Target, a DUF2190 family protein from Romboutsia (possibly one domain of it): MARYIRKGDTVQKLNNTEQVILYGDVVKLSTRIGIAASTINPGEVGTVNIVGVYEIKAESDEVLAIGETVYLNESGNITKTVGNVVVGIAVEDKASGTPFARVKIG

Starting binder, a nanobody (VHH): QVQLVESGGGLVQPGGSLRLSCVDSRSDVGYYVNNWYRQAPGKERELVAALFRDGSTFYADSVKGRFTISRDNAKNTVYLQMRDLKPEDTAVYYCNLRSITRADDDPWGQGTQVTVSS

A model of the two together, with the target as the first chain:
Amino acid sequence: MARYIRKGDTVQKLNNTEQVILYGDVVKLSTRIGIAASTINPGEVGTVNIVGVYEIKAESDEVLAIGETVYLNESGNITKTVGNVVVGIAVEDKASGTPFARVKIG
Amino acid sequence: QVQLVESGGGLVQPGGSLRLSCVDSRSDVGYYVNNWYRQAPGKERELVAALFRDGSTFYADSVKGRFTISRDNAKNTVYLQMRDLKPEDTAVYYCNLRSITRADDDPWGQGTQVTVSS
Repeated sequence: MARYIRKGDTVQKLNNTEQVILYGDVVKLSTRIGIAASTINPGEVGTVNIVGVYEIKAESDEVLAIGETVYLNESGNITKTVGNVVVGIAVEDKASGTPFARVKIG
Repeated sequence: QVQLVESGGGLVQPGGSLRLSCVDSRSDVGYYVNNWYRQAPGKERELVAALFRDGSTFYADSVKGRFTISRDNAKNTVYLQMRDLKPEDTAVYYCNLRSITRADDDPWGQGTQVTVSS
């Protein structure tokens, strides 16, 4: 049995690092990602978007088709190579030679 | 309102060099993905180079090794250093700021003409 709480488009995330998280940064959330909804200074709690369509830096030489599952690699790039951090799906075709992908997270 | 001013274009011989500049007096260029596009007559605008906020770069295959994108945050200026220019590089060059908040929110500059001919 499940009880509704809220739509769930965001989470509150403590920045427990020594680096500033800038508005729009990709934030690693265990095996998923979010997008910082504001600048989050070290030691502060800030809002992270976990649902939405975003344009994110991607491996330029990879082709993506709409609906493909994509991951975040250790270079911080979207890739179709399976890894431990699942981003979501491509929502537009991506040609080889372009350095960004449009993806739905969440 | 963002206003982008490209400069540094001109007529140059094949094998020559030019340095294009893009000044944005109203925004912090370090907050955006900085792009250079070009458009030759009768062709669609193509992405030539991108400089991401983390300092990483992208270059189109046709210019890789010959062009270098950079920025000077103190001057709010983005550069495109072009070397070993070829007639195929003839185009109007545009800089563009790609906002990470909305896909379509930054205007194009007026562009600067680069002509490579003997």

The site comprises the target's strand residues G24, D25, E55, K57, F100 and R102 and its loop residues L22, Y23, S60, G97 and P99. Numbering runs sequentially along each chain, without an antibody scheme. All structures and effects here come from computed predictions, not measurements. Every mutation is in the binder, and each mutant is compared with the parent sequence, the best design up to that point.

## Mutant 1

What does D28S do in CDR1? The modelled interface improves, and this becomes the parent sequence. Neither aspartate nor serine touches the target steadily, but the binder's Y32 now rests against target E55, so the effect may be indirect.

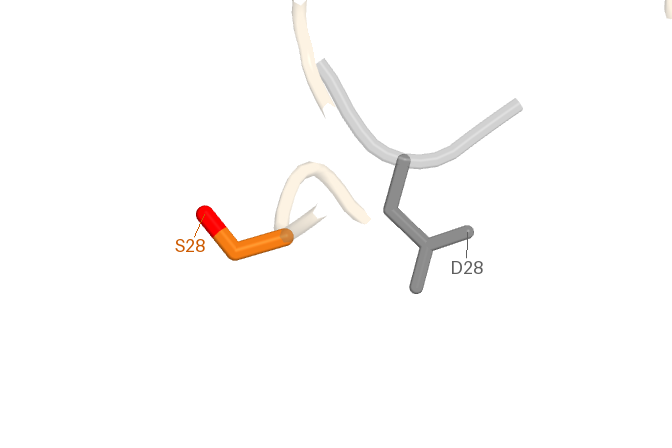
D28S, with the old binder overlaid on the new pose and no target residue near enough to draw; close-ups show old side chains in gray, new ones in orange and target residues in blue. In every panel, a dashed line is a polar contact in that particular model; the text goes by what most predictions agree on, which may be fewer bonds.

## Mutant 2

How does I100P fare in CDR3? It ranks lower. Isoleucine lies against target Y23, whereas proline only grazes target G24, Y54 and E55. The binder's T101 shifts from target Y23 to G24 and Y54, and its Y32 leaves target E55, suggesting that the rigid proline rearranges the loop.

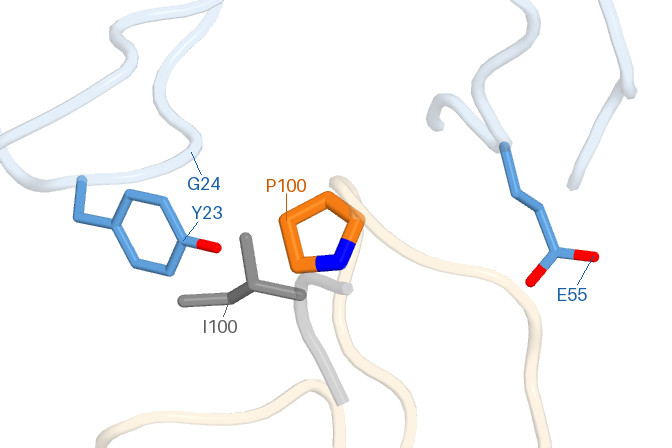
I100P with target Y23, G24 and E55.

## Mutant 3

What follows from Y32R in CDR1? The mutant comes out behind in the prediction. Tyrosine packs against target E55, I56 and F100 and hydrogen-bonds to the backbone of target K57. Arginine holds no steady contact, and the binder's I100 loses target Y23. A flexible, charged side chain may suit this partly hydrophobic spot poorly.

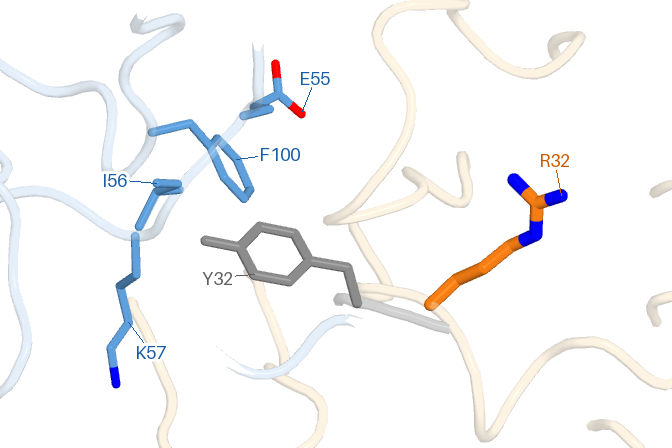
Y32R with target E55, I56, K57 and F100.

## Mutant 4

What is the effect of S56K in CDR2? It is predicted to impair binding severely. Serine hydrogen-bonds to target K57, while the lysine mutant has no reliable pose. Repulsion between the two lysines is a plausible cause.

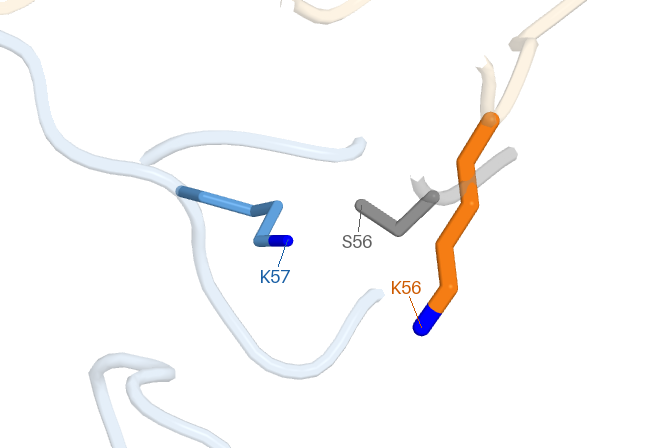
S56K with target K57.

## Mutant 5

What happens when Y32I in CDR1 joins F52W in CDR2? The pair comes out ahead in the prediction and is carried forward. Isoleucine gives up the tyrosine's contacts, so those are evidently not indispensable. Tryptophan covers target K57, P99 and F100 as phenylalanine does, perhaps more fully with its larger ring. Neither mutation can be credited alone.

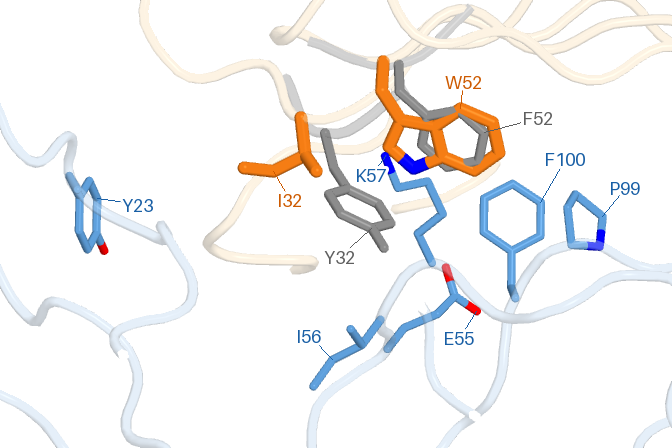
Y32I and F52W with target Y23, E55, I56, K57, P99 and F100.

## Mutant 6

How do W52F and F58Y fare together in CDR2? The modelled interface deteriorates sharply. The binder's residues 52 and 33 both lose target F100. Tyrosine 58 keeps the packing against target S60, G97 and P99 and adds a hydrogen bond to the G97 backbone, but an extra bond does not guarantee a better interface.

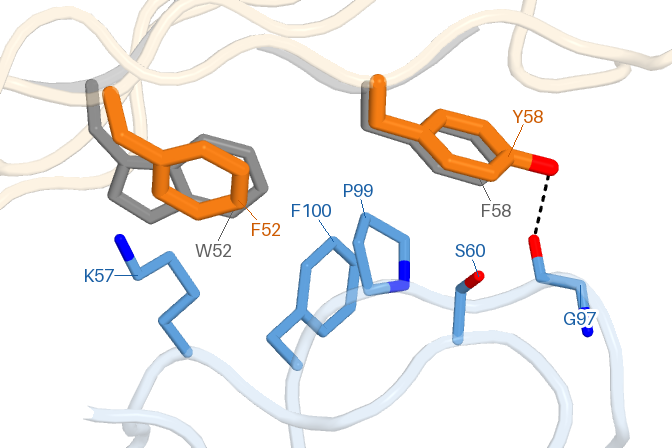
W52F and F58Y with target K57, S60, G97, P99 and F100.

## Mutant 7

Where does R53L in CDR2 rank? Far lower. Arginine packs against target L22, hydrogen-bonds to the backbone of target Y23 and forms a salt bridge with target D25. Leucine's side chain can make neither polar interaction, which probably explains why the binder can no longer be placed with confidence.

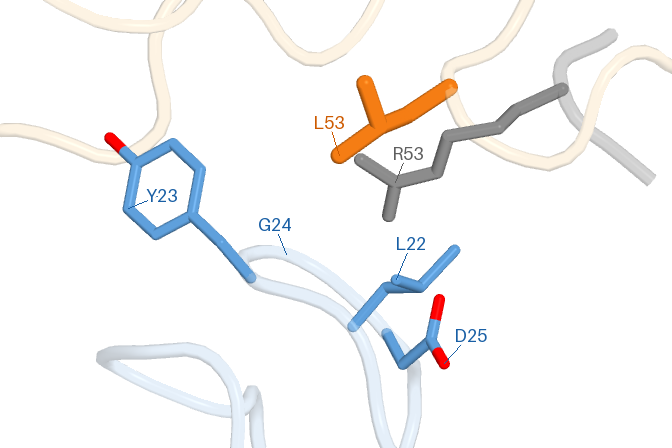
R53L with target L22, Y23, G24 and D25.

## Mutant 8

What about W52F with I100L in CDR3? This combination is expected to reduce affinity. Leucine retains isoleucine's contacts with target Y23 and G24, while the binder's residues 52 and 33 again let go of target F100. That casts suspicion on the smaller ring without isolating it.

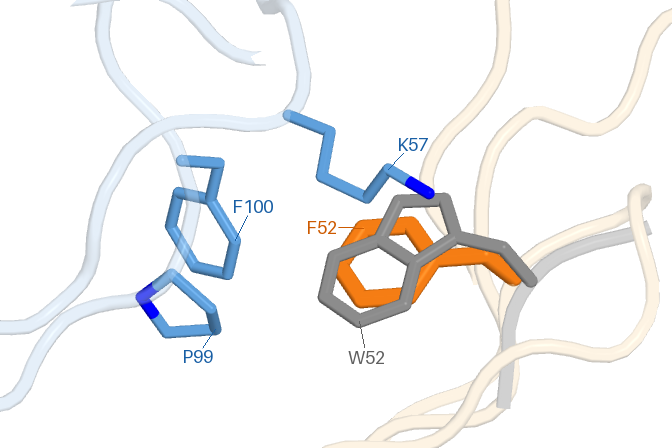
W52F with target K57, P99 and F100.

## Mutant 9

What do N35Y in CDR1 and W52D do? They fall far behind in the prediction, with no dependable pose. Aspartate puts a small, charged group where tryptophan covers target K57, P99 and F100. Tyrosine adds bulk where asparagine just brushes target F100. Either could be responsible.

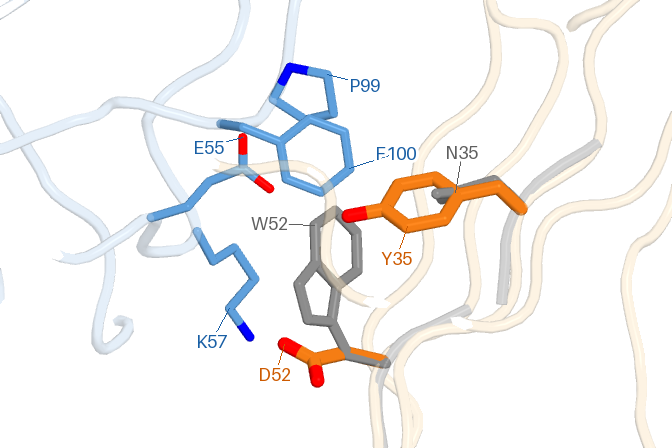
N35Y and W52D, overlaid on the parent's pose, with target E55, K57, P99 and F100.

## Mutant 10

How does I100R compare? It ranks lower. Isoleucine sits against target Y23 and G24, but arginine makes only glancing contact with Y23. This patch seems to prefer a compact, nonpolar partner.

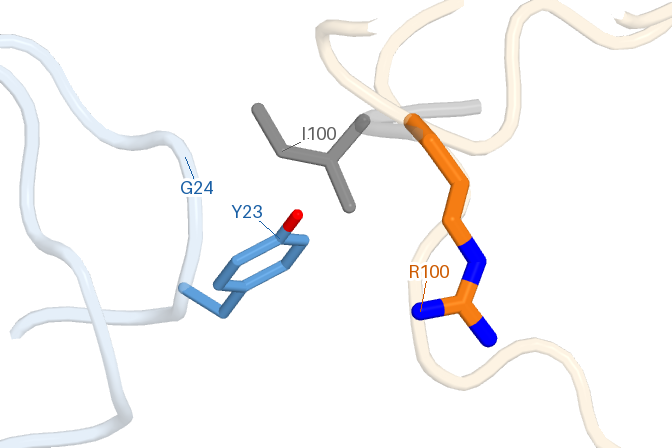
I100R with target Y23 and G24.

## Mutant 11

What comes of R53F with F58W? Predicted binding is greatly impaired, and the pose becomes uncertain. Phenylalanine, like leucine, cannot supply arginine's bonds to target Y23 and D25. Tryptophan might also crowd target S60, G97 and P99, though its share is unknown.

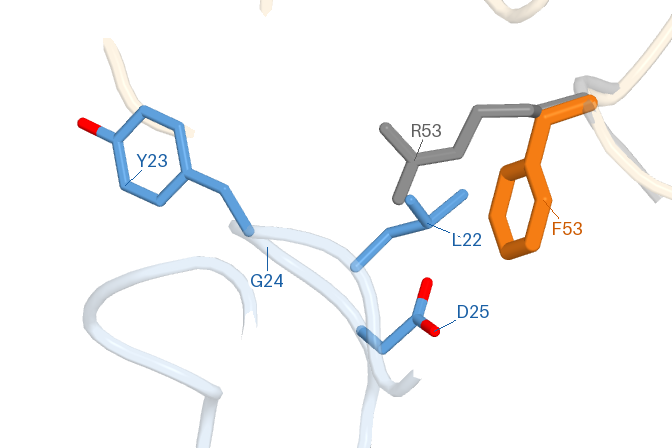
R53F, overlaid on the parent's pose, with target L22, Y23, G24 and D25.

## Mutant 12

What does I100P do in the present parent sequence? This time the modelled interface improves, and the mutation is kept. Proline now preserves isoleucine's packing against target Y23 and G24, and may steady the loop in a useful shape. Only Y32I and F52W separate this background from that of mutant 2, so a mutation's effect can depend on the rest of the binder.

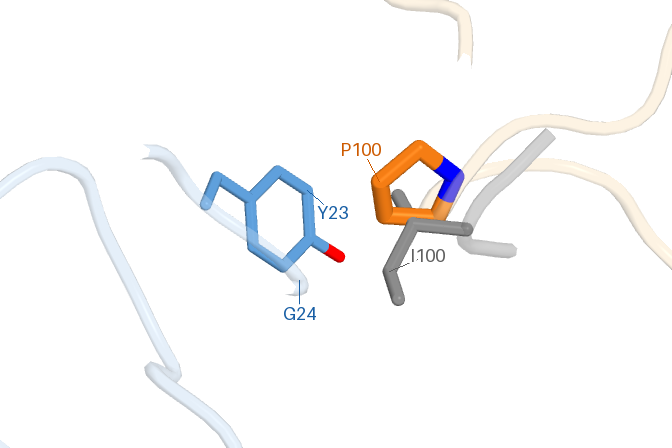
I100P with target Y23 and G24.

## Mutant 13

How does V33F in CDR1 fare alongside S56E? The mutant comes out behind in the prediction. Glutamate turns the hydrogen bond with target K57 into a salt bridge, while residue 33 moves from target F100 to E55 and I56. The binder's I32 gains target G24, but its W52, F58 and P100 lose target F100, G97 and G24, respectively. The disturbed packing may outweigh the new charge pair.

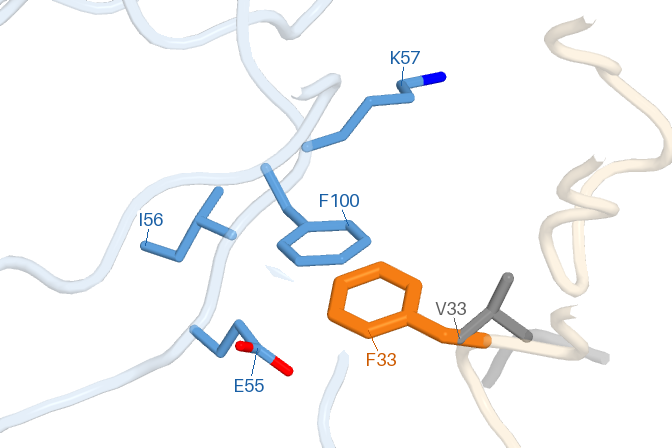
V33F with target E55, I56, K57 and F100.

## Mutant 14

What do W52F and F58Y do with proline at binder position 100? They again rank far lower. Tyrosine still bonds to the backbone of target G97, and this time phenylalanine 52 keeps target F100. Losing that contact therefore cannot be the whole explanation, and the contacts leave this drop unexplained.

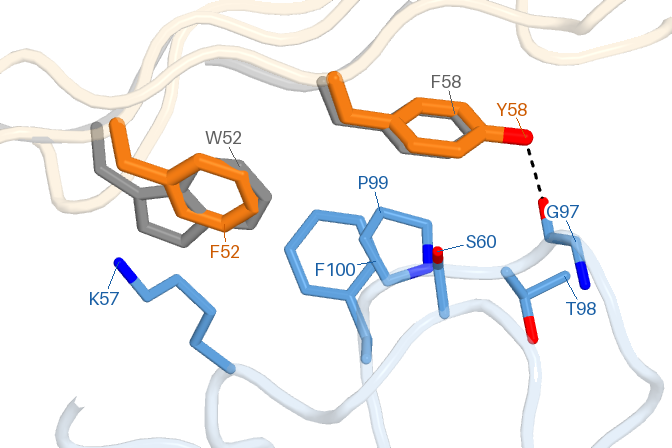
W52F and F58Y with target K57, S60, G97, T98, P99 and F100.

## Mutant 15

What is the result of R98K with P100S in CDR3? The modelled interface deteriorates. Lysine keeps the salt bridge to target E55 but lacks arginine's packing against target E55 and F100. Serine scarcely reaches target Y23 and G24. Both lose close contact, suggesting that preserving charge is not enough.

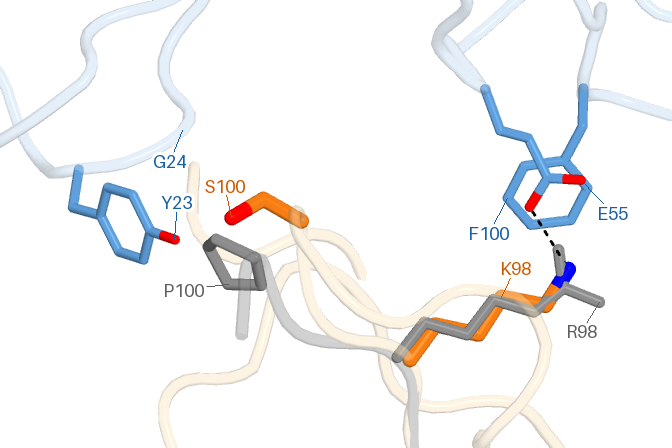
R98K and P100S with target Y23, G24, E55 and F100.

## Mutant 16

How do T101R and D106E fare in CDR3? They are expected to enhance affinity, and both enter the parent sequence. The contacts do not show why. Arginine 101 touches target Y23 less than threonine does, residue 106 has no steady contact in either form, and the binder's R102 now approaches the like-charged target R102.

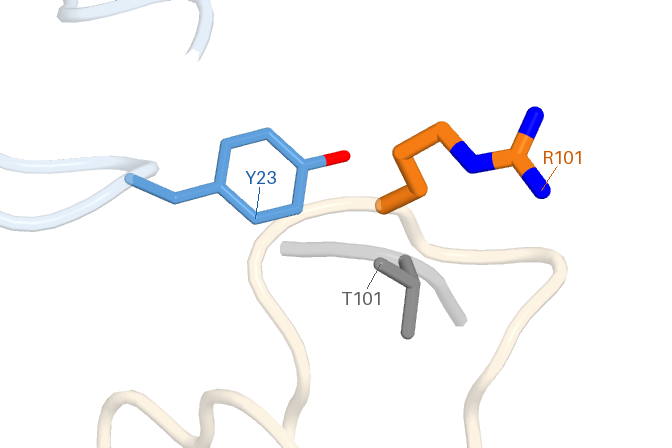
T101R with target Y23.

## Mutant 17

What happens with R53S and R98Q? The pair is predicted to impair binding heavily, leaving no trustworthy pose. Neutral side chains replace the arginines that pair with target D25 and E55. Losing both salt bridges is a likely cause, although their separate costs are unknown.

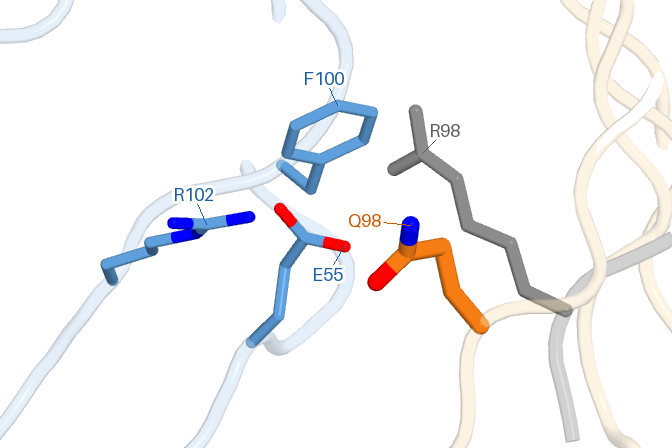
R98Q with target E55, F100 and R102.

## Mutant 18

What does N34M do in CDR1? It ranks about level, so the parent sequence stays. Neither side chain touches the target steadily, consistent with the lack of change.

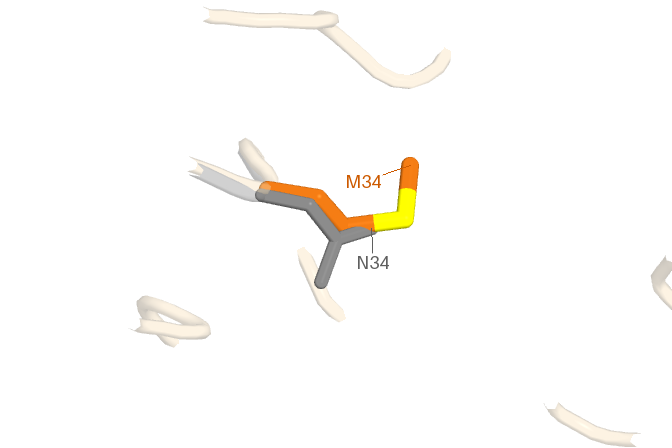
N34M, with no target residue near enough to draw.

## The resulting design

Mutant 16 is the best overall, carrying D28S, Y32I, F52W, I100P, T101R and D106E. It ranks far higher than the start, and its interface is predicted with confidence.

Final sequence: QVQLVESGGGLVQPGGSLRLSCVDSRSSVGYIVNNWYRQAPGKERELVAALWRDGSTFYADSVKGRFTISRDNAKNTVYLQMRDLKPEDTAVYYCNLRSPRRADDEPWGQGTQVTVSS

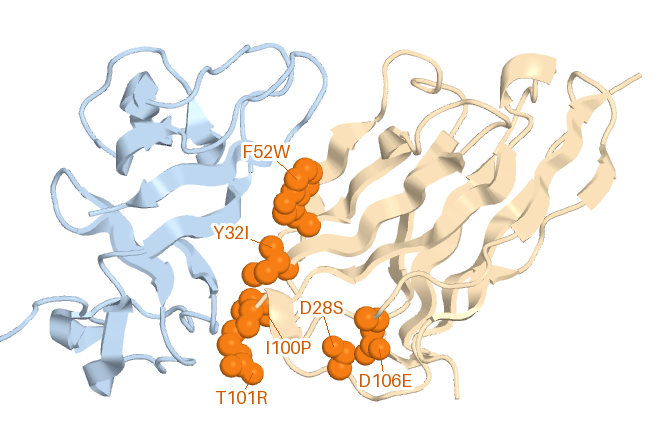
The final complex, with the target pale blue, the binder pale orange and side chains that differ from the start as orange spheres.

## What this target wants

The predictions favor a hydrophobic center on target P99 and F100, covered by the binder's V33, framework L47 and a large aromatic, W52. Binder F58 extends this cover to target S60 and G97. Target Y23 and G24 appear to suit compact, nonpolar partners: in the final model, binder P100 meets Y23 and I32 meets G24, although proline helps only after Y32I and F52W.

Around that center, the predictions favor complementary charges. Binder R53 pairs with target D25, R98 pairs with target E55 while packing against F100, and D54 and the small, polar S56 engage target K57.

They disfavor replacing R53, placing lysine at binder position 56, or putting arginine at 32 or 100. Mutants that shrink W52, enlarge F58 or V33, or replace R98 also rank lower, though each carries a second mutation. An added hydrogen bond or salt bridge is no reason by itself to give up the existing fit.